Designing an antibody against a charged helical face of an MpsC domain

A protein face that mixes charged side chains with hydrophobic ones sets a binder a difficult chemical problem. Covering nonpolar surface releases water favorably, but polar groups buried along with it need new partners. The target here, the MpsC domain-containing protein of a Na+-translocating membrane potential-generating system from Nostoc, offered such a face across its helices and neighboring loops. All structures and binding effects described here were computed, and none was measured.

Target sequence: MIQPTLGQLETEISDQVKNLYNQRLGQPPSQIICHFFDNEIVISLENSVTPVEETLLQGGYDNLAEQVRLYLDKLIKPQLKKIIEEIVGKPVLDLMTNTNLATGRTGIIVVLKSII

Starting antibody Fv: VH: EVQLQQSGPELVQPGASVKISCKTSGYTFTDNSMHWVKQSHGKSLEWIGGIDQDIGYTSYKQSFKDKATLTVDKSSSTAYMELNSLTSEDSAVYYCATTLSEYWGQGTLVTVSA VL: DILLTQSPAILSVSPGERVSFSCRASQSTFGANHWFQQRINGSPRLLIEYDDELASGIPSRFSGSGSGTDFTLTINSVESEDIADYYCQQIILFRYTFGSGTKLEIK

Predicted structure:
């Protein structure tokens, strides 16, 4: 491989993000969609809610489940930044995450210093 | 303060193996990847490979795939590189370096004697 | 893999002169170019990251520029402590590539 394509970058990001979520949360997403848009990367994860969080939701402890997710997403951000920077070779200026516990989807927006 | 402390110099015979350590301390870079670099005497830097323990990922330059093996011991914050089947062409200084080569170890001299 | 070729292999200048180091990539990538200094018997030290960003603690006489396949490190006014080897580097897909290096000598 001499010059990577955007598709190769997207595939590598998806693979390593899946590995990260499996290693750190014990919950590999069932599908990851990754696309570049100018200087941003949009990553969508399916089935990212852990069994513990799901149990809390089923028991009616929605606020506690949301707090658990808030901190899990916050704690995983440094590893997401590292993975993306080493794959794309550009600095990550900002990384934003949010998870909808009701649907089990996590959205990630990565802001790069410059257009790919 | 981030520090990467490598094991001491090695004088070894051809055909032997050597395992170089790189112990990290200081800043909370426990989730860093670790990369290894070869520098033969009077020559340029050559990337050997890298390991990211958070995702269980290891990548090698093609010429080193059968030469080097990278591992990590999380409990001691130590990365290792093992070089096998040594020849005189493996005589070099070997460096460890953190993610994006921000911090470097002091280097480990490996000399393969005839 | 990308090949990074630095030219010339040796630069020889007088103190106070402006010097420029060249790094050419065998092809354009998405990755940025980084620059390192290695003094004799020392480990490499990061100077410039991401083409033109000065690393922490590096004097402002160092600067970086370039894009695509052609990248330049510049020292505006060379000092005796700048005697060293200089390397460019790119990172893409978790793979690290170093340039061939340029030695700076002071006349």
């Amino acid at each position: 491989m001499i010059q990577p394509t955007l598709g190769q970058l997207e595939t590598e990001i998806s693979d390593q993000v899946k590995n990260l979520y499996n290693q750190r949360l014990g919950q590999p997403p069932s599908q990851i969609i990754c696309h570049f848009f100018d200087n941003e990367i949009v990553i969508s994860l399916e089935n990212s809610v852990t069994p513990v969080e799901e149990t809390l939701l089923q028991g009616g402890y929605d606020n506690l489940a949301e707090q658990v997710r808030l901190y899990l997403d916050k704690l995983i951000k440094p590893q997401l930044k590292k993975i993306i920077e080493e794959i794309v070779g550009k600095p990550v200026l900002d990384l934003m995450t949010n998870t909808n516990l009701a649907t089990g989807r996590t959205g990630i927006i990565v802001v790069l210093k410059s257009i790919i | 303060e981030v520090q990467l402390q490598q094991s001491g110099p090695e004088l070894v015979q051809p055909g032997a193996s050597v395992k170089i350590s790189c112990k990290t301390s200081g800043y909370t870079f426990t989730d860093n990847s670790m990369h290894w670099v070869k520098q033969s005497h009077g020559k340029s830097l050559e990337w050997i490979g890298g390991i990211d323990q958070d995702i269980g990922y290891t990548s090698y330059k093609q010429s080193f795939k059968d030469k080097a093996t990278l591992t990590v011991d999380k409990s001691s914050s130590t990365a290792y590189m093992e070089l096998n089947s040594l020849t005189s062409e493996d005589s070099a200084v070997y460096y460890c370096a953190t993610t994006l080569s921000e911090y470097w170890g002091q280097g480990t001299l490996v000399t393969v004697s005839a | 893999d990308i090949l990074l070729t630095q030219s010339p292999a040796i630069l020889s200048v007088s103190p106070g002169e402006r010097v420029s180091f060249s790094c050419r990539a065998s092809q354009s990538t998405f990755g940025a170019n980084h620059w390192f200094q290695q003094r004799i018997n020392g480990s490499p030290r990061l100077l410039i990251e991401y083409d033109d960003e000065l690393a922490s603690g590096i004097p402002s006489r160092f600067s970086g520029s370039g894009s695509g396949t052609d990248f330049t490190l510049t020292i505006n006014s060379v000092e005796s402590e700048d005697i060293a080897d200089y390397y460019c580097q790119q990172i893409i897909l978790f793979r690290y590539t170093f340039g061939s290096g340029t030695k700076l000598e002071i006349k």

Antibody residues are marked HC (heavy chain) or LC (light chain), and unmarked residues belong to the target. Numbering runs sequentially along each chain. Each variant was compared with the parent, the best design up to that point.

The first variant combined HC D54A and LC N33I. HC D54, in CDR-H2, had formed salt bridges with R24 and K82, while LC N33 had no stable contact. Computed binding went up, and this became the parent. The alanine packed against Q79, and the isoleucine made no stable contact. Exposed salt bridges may barely repay the cost of desolvation, although the LC mutation could also have helped indirectly.

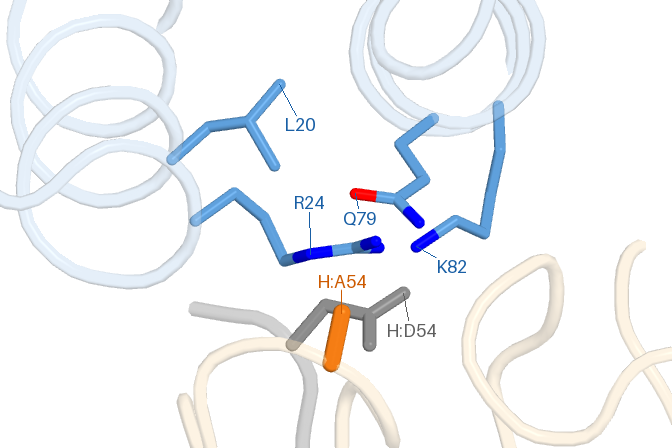
HC D54A near L20, R24, Q79 and K82, with the old side chain gray, the new one orange and target residues blue. Here and below, any dashes link polar atoms that lie close in one sampled model; the description keeps to bonds found in a majority of the models.

Next came HC D52F, LC I92L and LC L93R. HC D52 had paired with K82 but lay near the like-charged E86. In CDR-L3, LC I92 had touched P4, and LC L93 had packed on P4, L9 and E12 while bonding to the backbone of E86 and I87. The variant was predicted to bind better and became the parent. The phenylalanine covered Q79, K82 and I83, the leucine reached V88, and the arginine added a salt bridge to E12. Relief of repulsion and better packing were both plausible contributors.

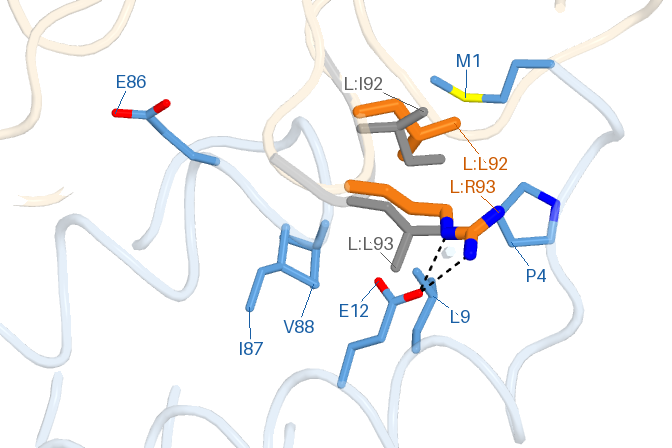
LC L93R and LC I92L with P4, L9, E12 and V88.

HC S33Y, HC L100A and LC E53W replaced a hydrogen-bond partner of E86, a leucine against E85 and E86, and a salt-bridge partner of K113. Computed binding fell sharply, and the parent stayed. No reliable complex emerged, so crowding near E86 by the tyrosine could only be a guess.

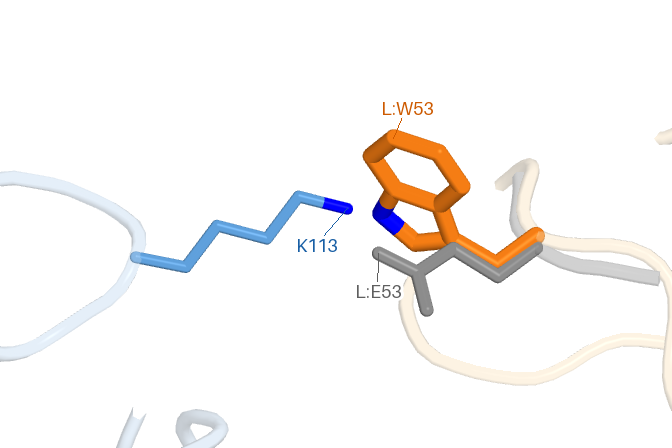
LC E53W near K113, with the variant overlaid on the earlier design's pose.

In CDR-L1, LC T29D and LC G31V changed residues that only grazed Q3 and G89, respectively. The pair was predicted to be tolerated, without gain, and was not kept. LC D29 engaged Q3, but backbone bonds from the loop to G89 and K90 disappeared, perhaps canceling the benefit.

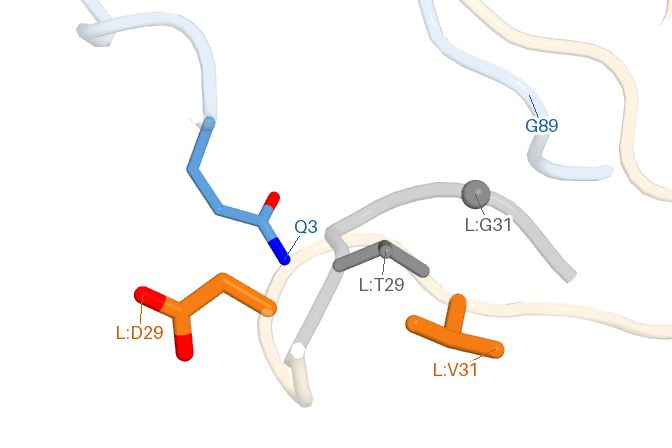
LC T29D and LC G31V beside Q3 and G89.

HC T99N, in CDR-H3, was tried with LC G31Y. The threonine had packed on K82 and E86, and the glycine had brushed G89. This variant was predicted to bind far worse and was dropped. The asparagine made little contact. The tyrosine reached Q3, P4 and V88, but LC F30 lost P4 and L9 and LC L92 lost V88, suggesting that the new ring displaced useful packing.

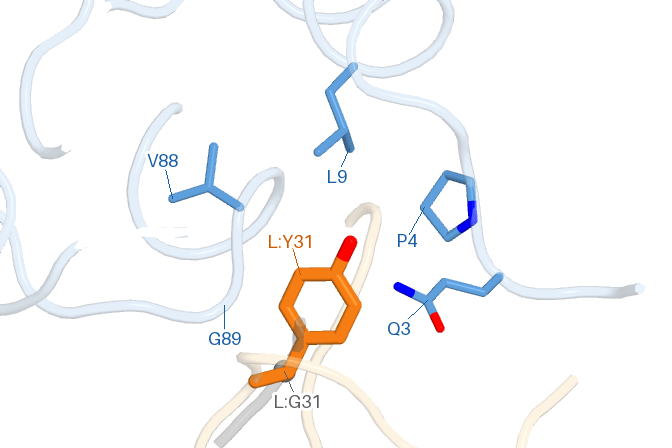
LC G31Y among Q3, P4, L9, V88 and G89.

Another variant carried HC D31E, HC Y57D, LC I91N and LC L92Q. The original residues had contacted P78 and Q79, Q16, E86, and P4 and V88, respectively. The combination was predicted to be severely damaging and was discarded. The antibody had no dependable placement, possibly because three packing side chains had turned polar at once.

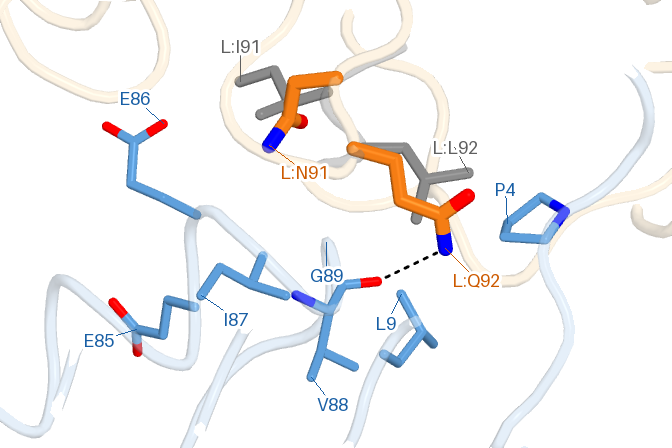
LC L92Q and LC I91N near P4, E86, V88 and G89.

The reversion HC A54D came with LC T29S, LC D52T and LC I91F. In that order, the old residues had packed on Q79, grazed Q3, paired with K113 and packed on E86. Computed binding went down, leaving the parent in place. The aspartate regained R24 but not K82, the phenylalanine touched E86 and G89, and a salt bridge to K113 was lost. The result fitted a preference for alanine at HC 54 without isolating it.

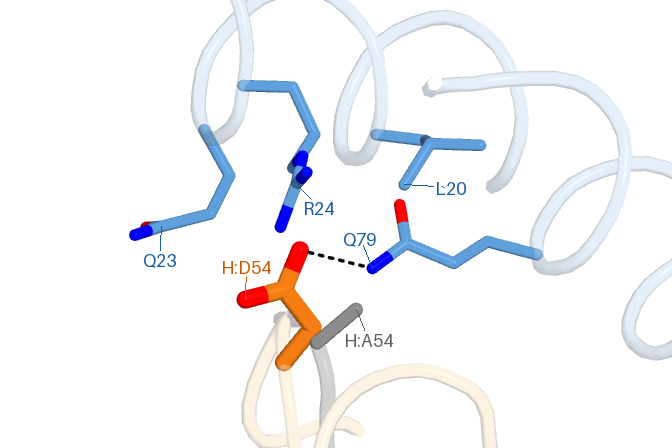
HC A54D with L20, Q23, R24 and Q79.

LC T29S appeared again with LC I91S and LC F94Y. LC T29 had skimmed Q3, LC I91 had rested on E86, and LC F94 had packed on I83 and E86 while bonding to the E86 backbone. Predicted binding was much worse, and none was retained. LC S91 lost E86, and the tyrosine exchanged I83 for I87. Poorer nonpolar packing around E86 was a likely cause.

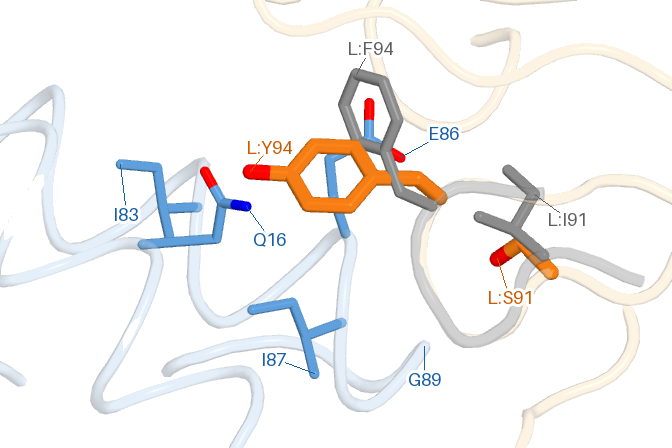
LC F94Y and LC I91S around I83, E86, I87 and G89.

LC G31P, LC L92D and LC F94V altered the light touch on G89, the packing on P4 and V88, and the ring against I83 and E86. Computed binding dropped steeply, so the parent remained. No trustworthy pose was obtained. A charge on a hydrophobic patch, a smaller side chain and a constrained loop were all possible liabilities.

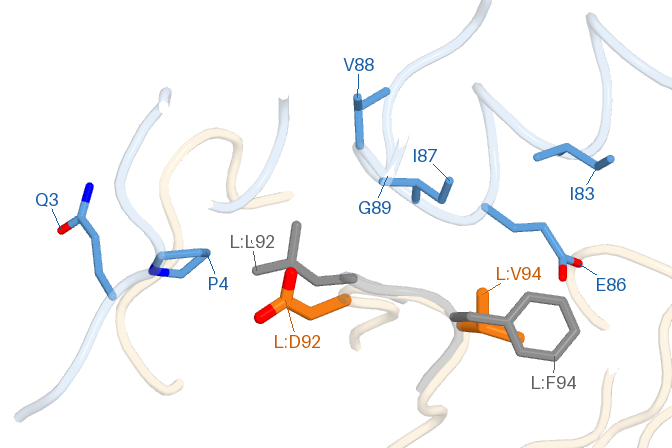
LC L92D and LC F94V near P4, I83, E86 and V88.

LC E53D and LC R93L changed the salt-bridge partners of K113 and E12. Predicted binding was essentially unchanged, and the parent was kept. The aspartate still reached K113, and the leucine preserved the packing and backbone bonds, while HC Y57 bonded to E12. The arginine's charge therefore seemed dispensable.

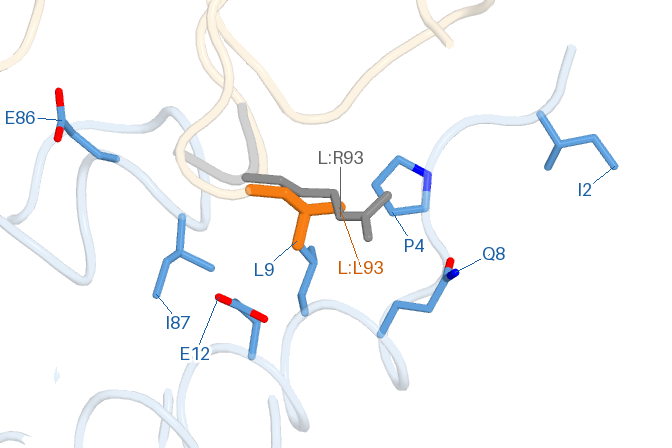
LC R93L with P4, L9, E12, E86 and I87.

HC N32Q and HC S33N lengthened the CDR-H1 hydrogen-bond partners of K82 and E86, while LC L92V shortened the residue on P4 and V88. The set was predicted to be highly damaging and was abandoned. HC N33 still bonded to E86, but the glutamine lost its bond to K82, HC F52 lost Q79 and K82, and the valine missed V88. Side-chain length apparently mattered even when chemistry was conserved.

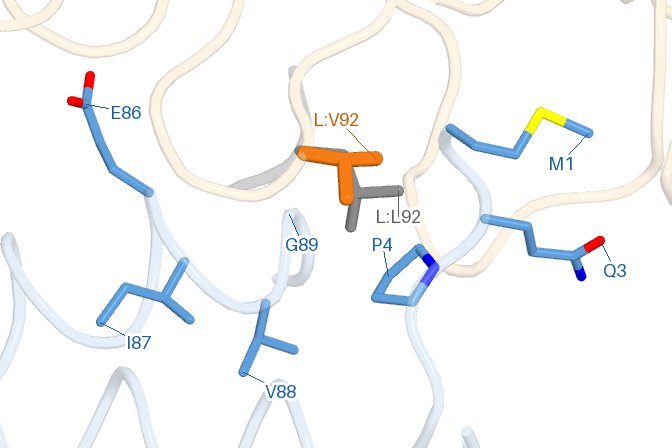
LC L92V near P4, I87 and V88.

HC T30L, HC I55T, HC G56D and LC G31A followed. HC I55 had packed on N19, L20 and Q23, with a backbone bond to Q23. HC T30 and LC G31 had grazed Q79 and G89, and HC G56 had no stable contact. The combination was predicted to be advantageous and became the parent. The threonine kept the packing without that bond, and the other new residues made little or no contact. HC A54 gained R24 and LC T29 settled on Q3, but these shifts did not clearly explain the gain.

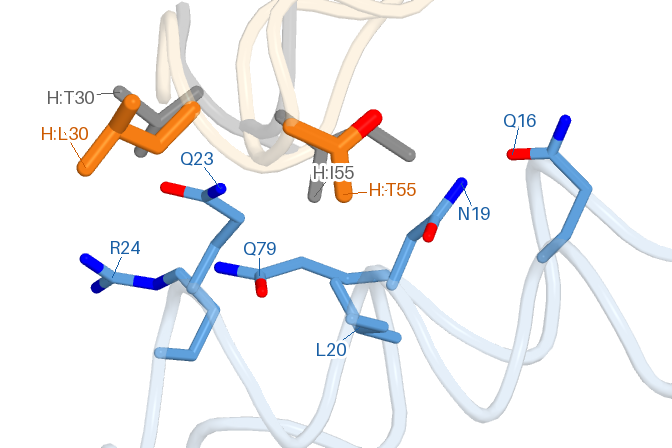
HC I55T and HC T30L near N19, L20, Q23, R24 and Q79.

HC T55N, HC T99R, LC T29K and LC L92W replaced residues packing, respectively, on N19, L20 and Q23, on K82 and E86, on Q3, and on P4 and V88. The variant was predicted to bind worse and was set aside. The asparagine bonded to Q16, the arginine paired with E85 and E86, and the tryptophan added L9. However, the lysine lost Q3 and LC R93 lost its backbone bond to E86, so the added bulk may have disturbed the fit.

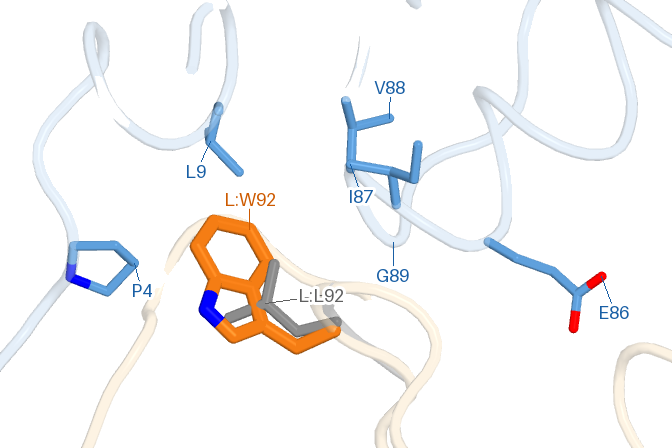
LC L92W against P4, L9 and V88.

HC Y57E and LC Y50R removed rings from Q16 and, in CDR-L2, from K90 and P91. Computed binding went down greatly, and both were dropped. The glutamate bonded to N19, while the arginine kept only P91. Lost aromatic packing, and a positive charge near K90, probably outweighed the new bond.

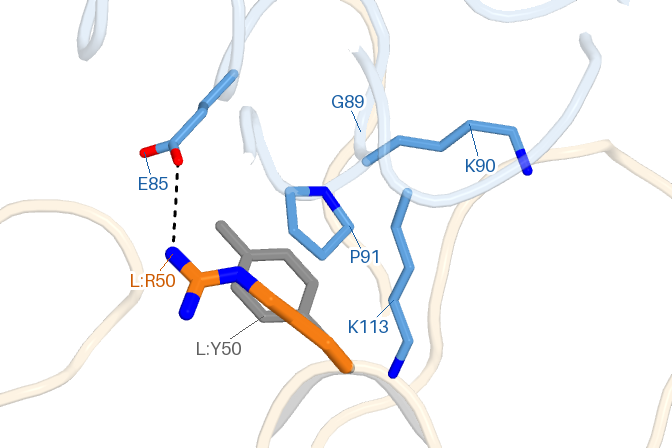
LC Y50R beside K90, P91 and K113.

HC L30H, HC D31Y, LC Y50N and LC R93V were combined next. HC L30 had grazed R24 and Q79, HC D31 had bonded to Q79, LC Y50 had covered K90 and P91, and LC R93 had paired with E12. The prediction was for far worse binding, so the parent stood. HC 31 lost its hydrogen bond, though HC H30 made one through its backbone. The valine kept its backbone bonds but left E12, and LC 50 again lost K90, a plausible shared weakness.

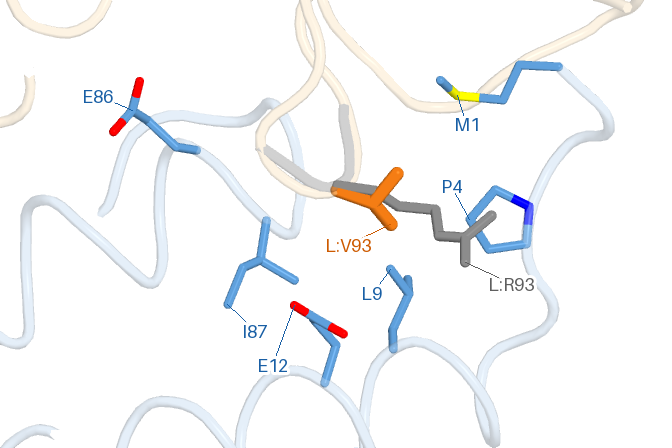
LC R93V near M1, P4, E12, E86 and I87.

HC L30F, HC T99D, LC A32L and LC Y50L changed a faint contact with R24 and Q79, packing on K82 and E86, a backbone-bonded position at G89, and the ring on K90 and P91. They were predicted to be strongly damaging and were not adopted. The phenylalanine packed on R24, the aspartate paired with K82 but left E86, and the G89 bond survived. LC L50 missed K90, and LC F30 lost K90 and I116, suggesting a loosened hold on this edge.

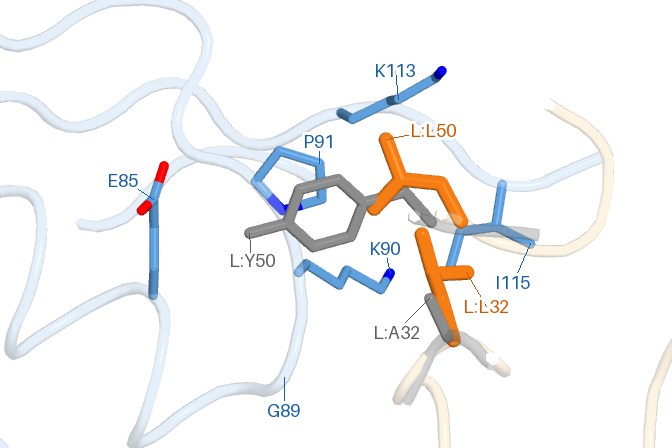
LC Y50L and LC A32L near G89, K90 and P91.

The best design was thus the parent formed in the twelfth variant, predicted to bind far better than the start, in a confidently modelled complex. It carried HC T30L, HC D52F, HC D54A, HC I55T, HC G56D, LC G31A, LC N33I, LC I92L and LC L93R.

Final antibody Fv: VH: EVQLQQSGPELVQPGASVKISCKTSGYTFLDNSMHWVKQSHGKSLEWIGGIFQATDYTSYKQSFKDKATLTVDKSSSTAYMELNSLTSEDSAVYYCATTLSEYWGQGTLVTVSA VL: DILLTQSPAILSVSPGERVSFSCRASQSTFAAIHWFQQRINGSPRLLIEYDDELASGIPSRFSGSGSGTDFTLTINSVESEDIADYYCQQILRFRYTFGSGTKLEIK

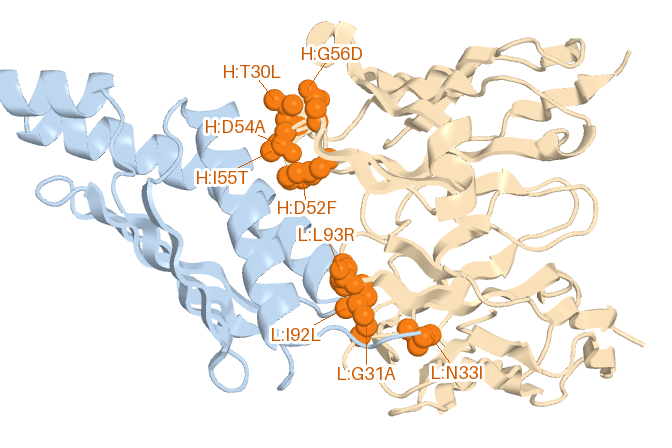
The final complex, with the target pale blue, the antibody pale orange and side chains that differ from the start as orange spheres.

The predictions favored an interface centered on E86, with hydrogen bonds from HC S33, HC H35 and LC Y96, packing from HC T99 and LC I91, and backbone bonds from LC 93 and LC 94. Around it, they favored phenylalanine at HC 52 and LC 94 against I83, phenylalanine at LC 30 and leucine at LC 92 over P4, and tyrosine at HC 57 and LC 50 against Q16 and the K90–P91 loop. Small residues suited HC 54 and LC 31, LC 93 accepted arginine or leucine, and acids at LC 52 and LC 53 complemented K113.

Since mutations always came in groups, these preferences remained inferences. The predictions argued against trading aromatic or aliphatic packing for polar groups, lengthening the short hydrogen-bond partners of K82 and E86, and adding salt bridges at the expense of fit.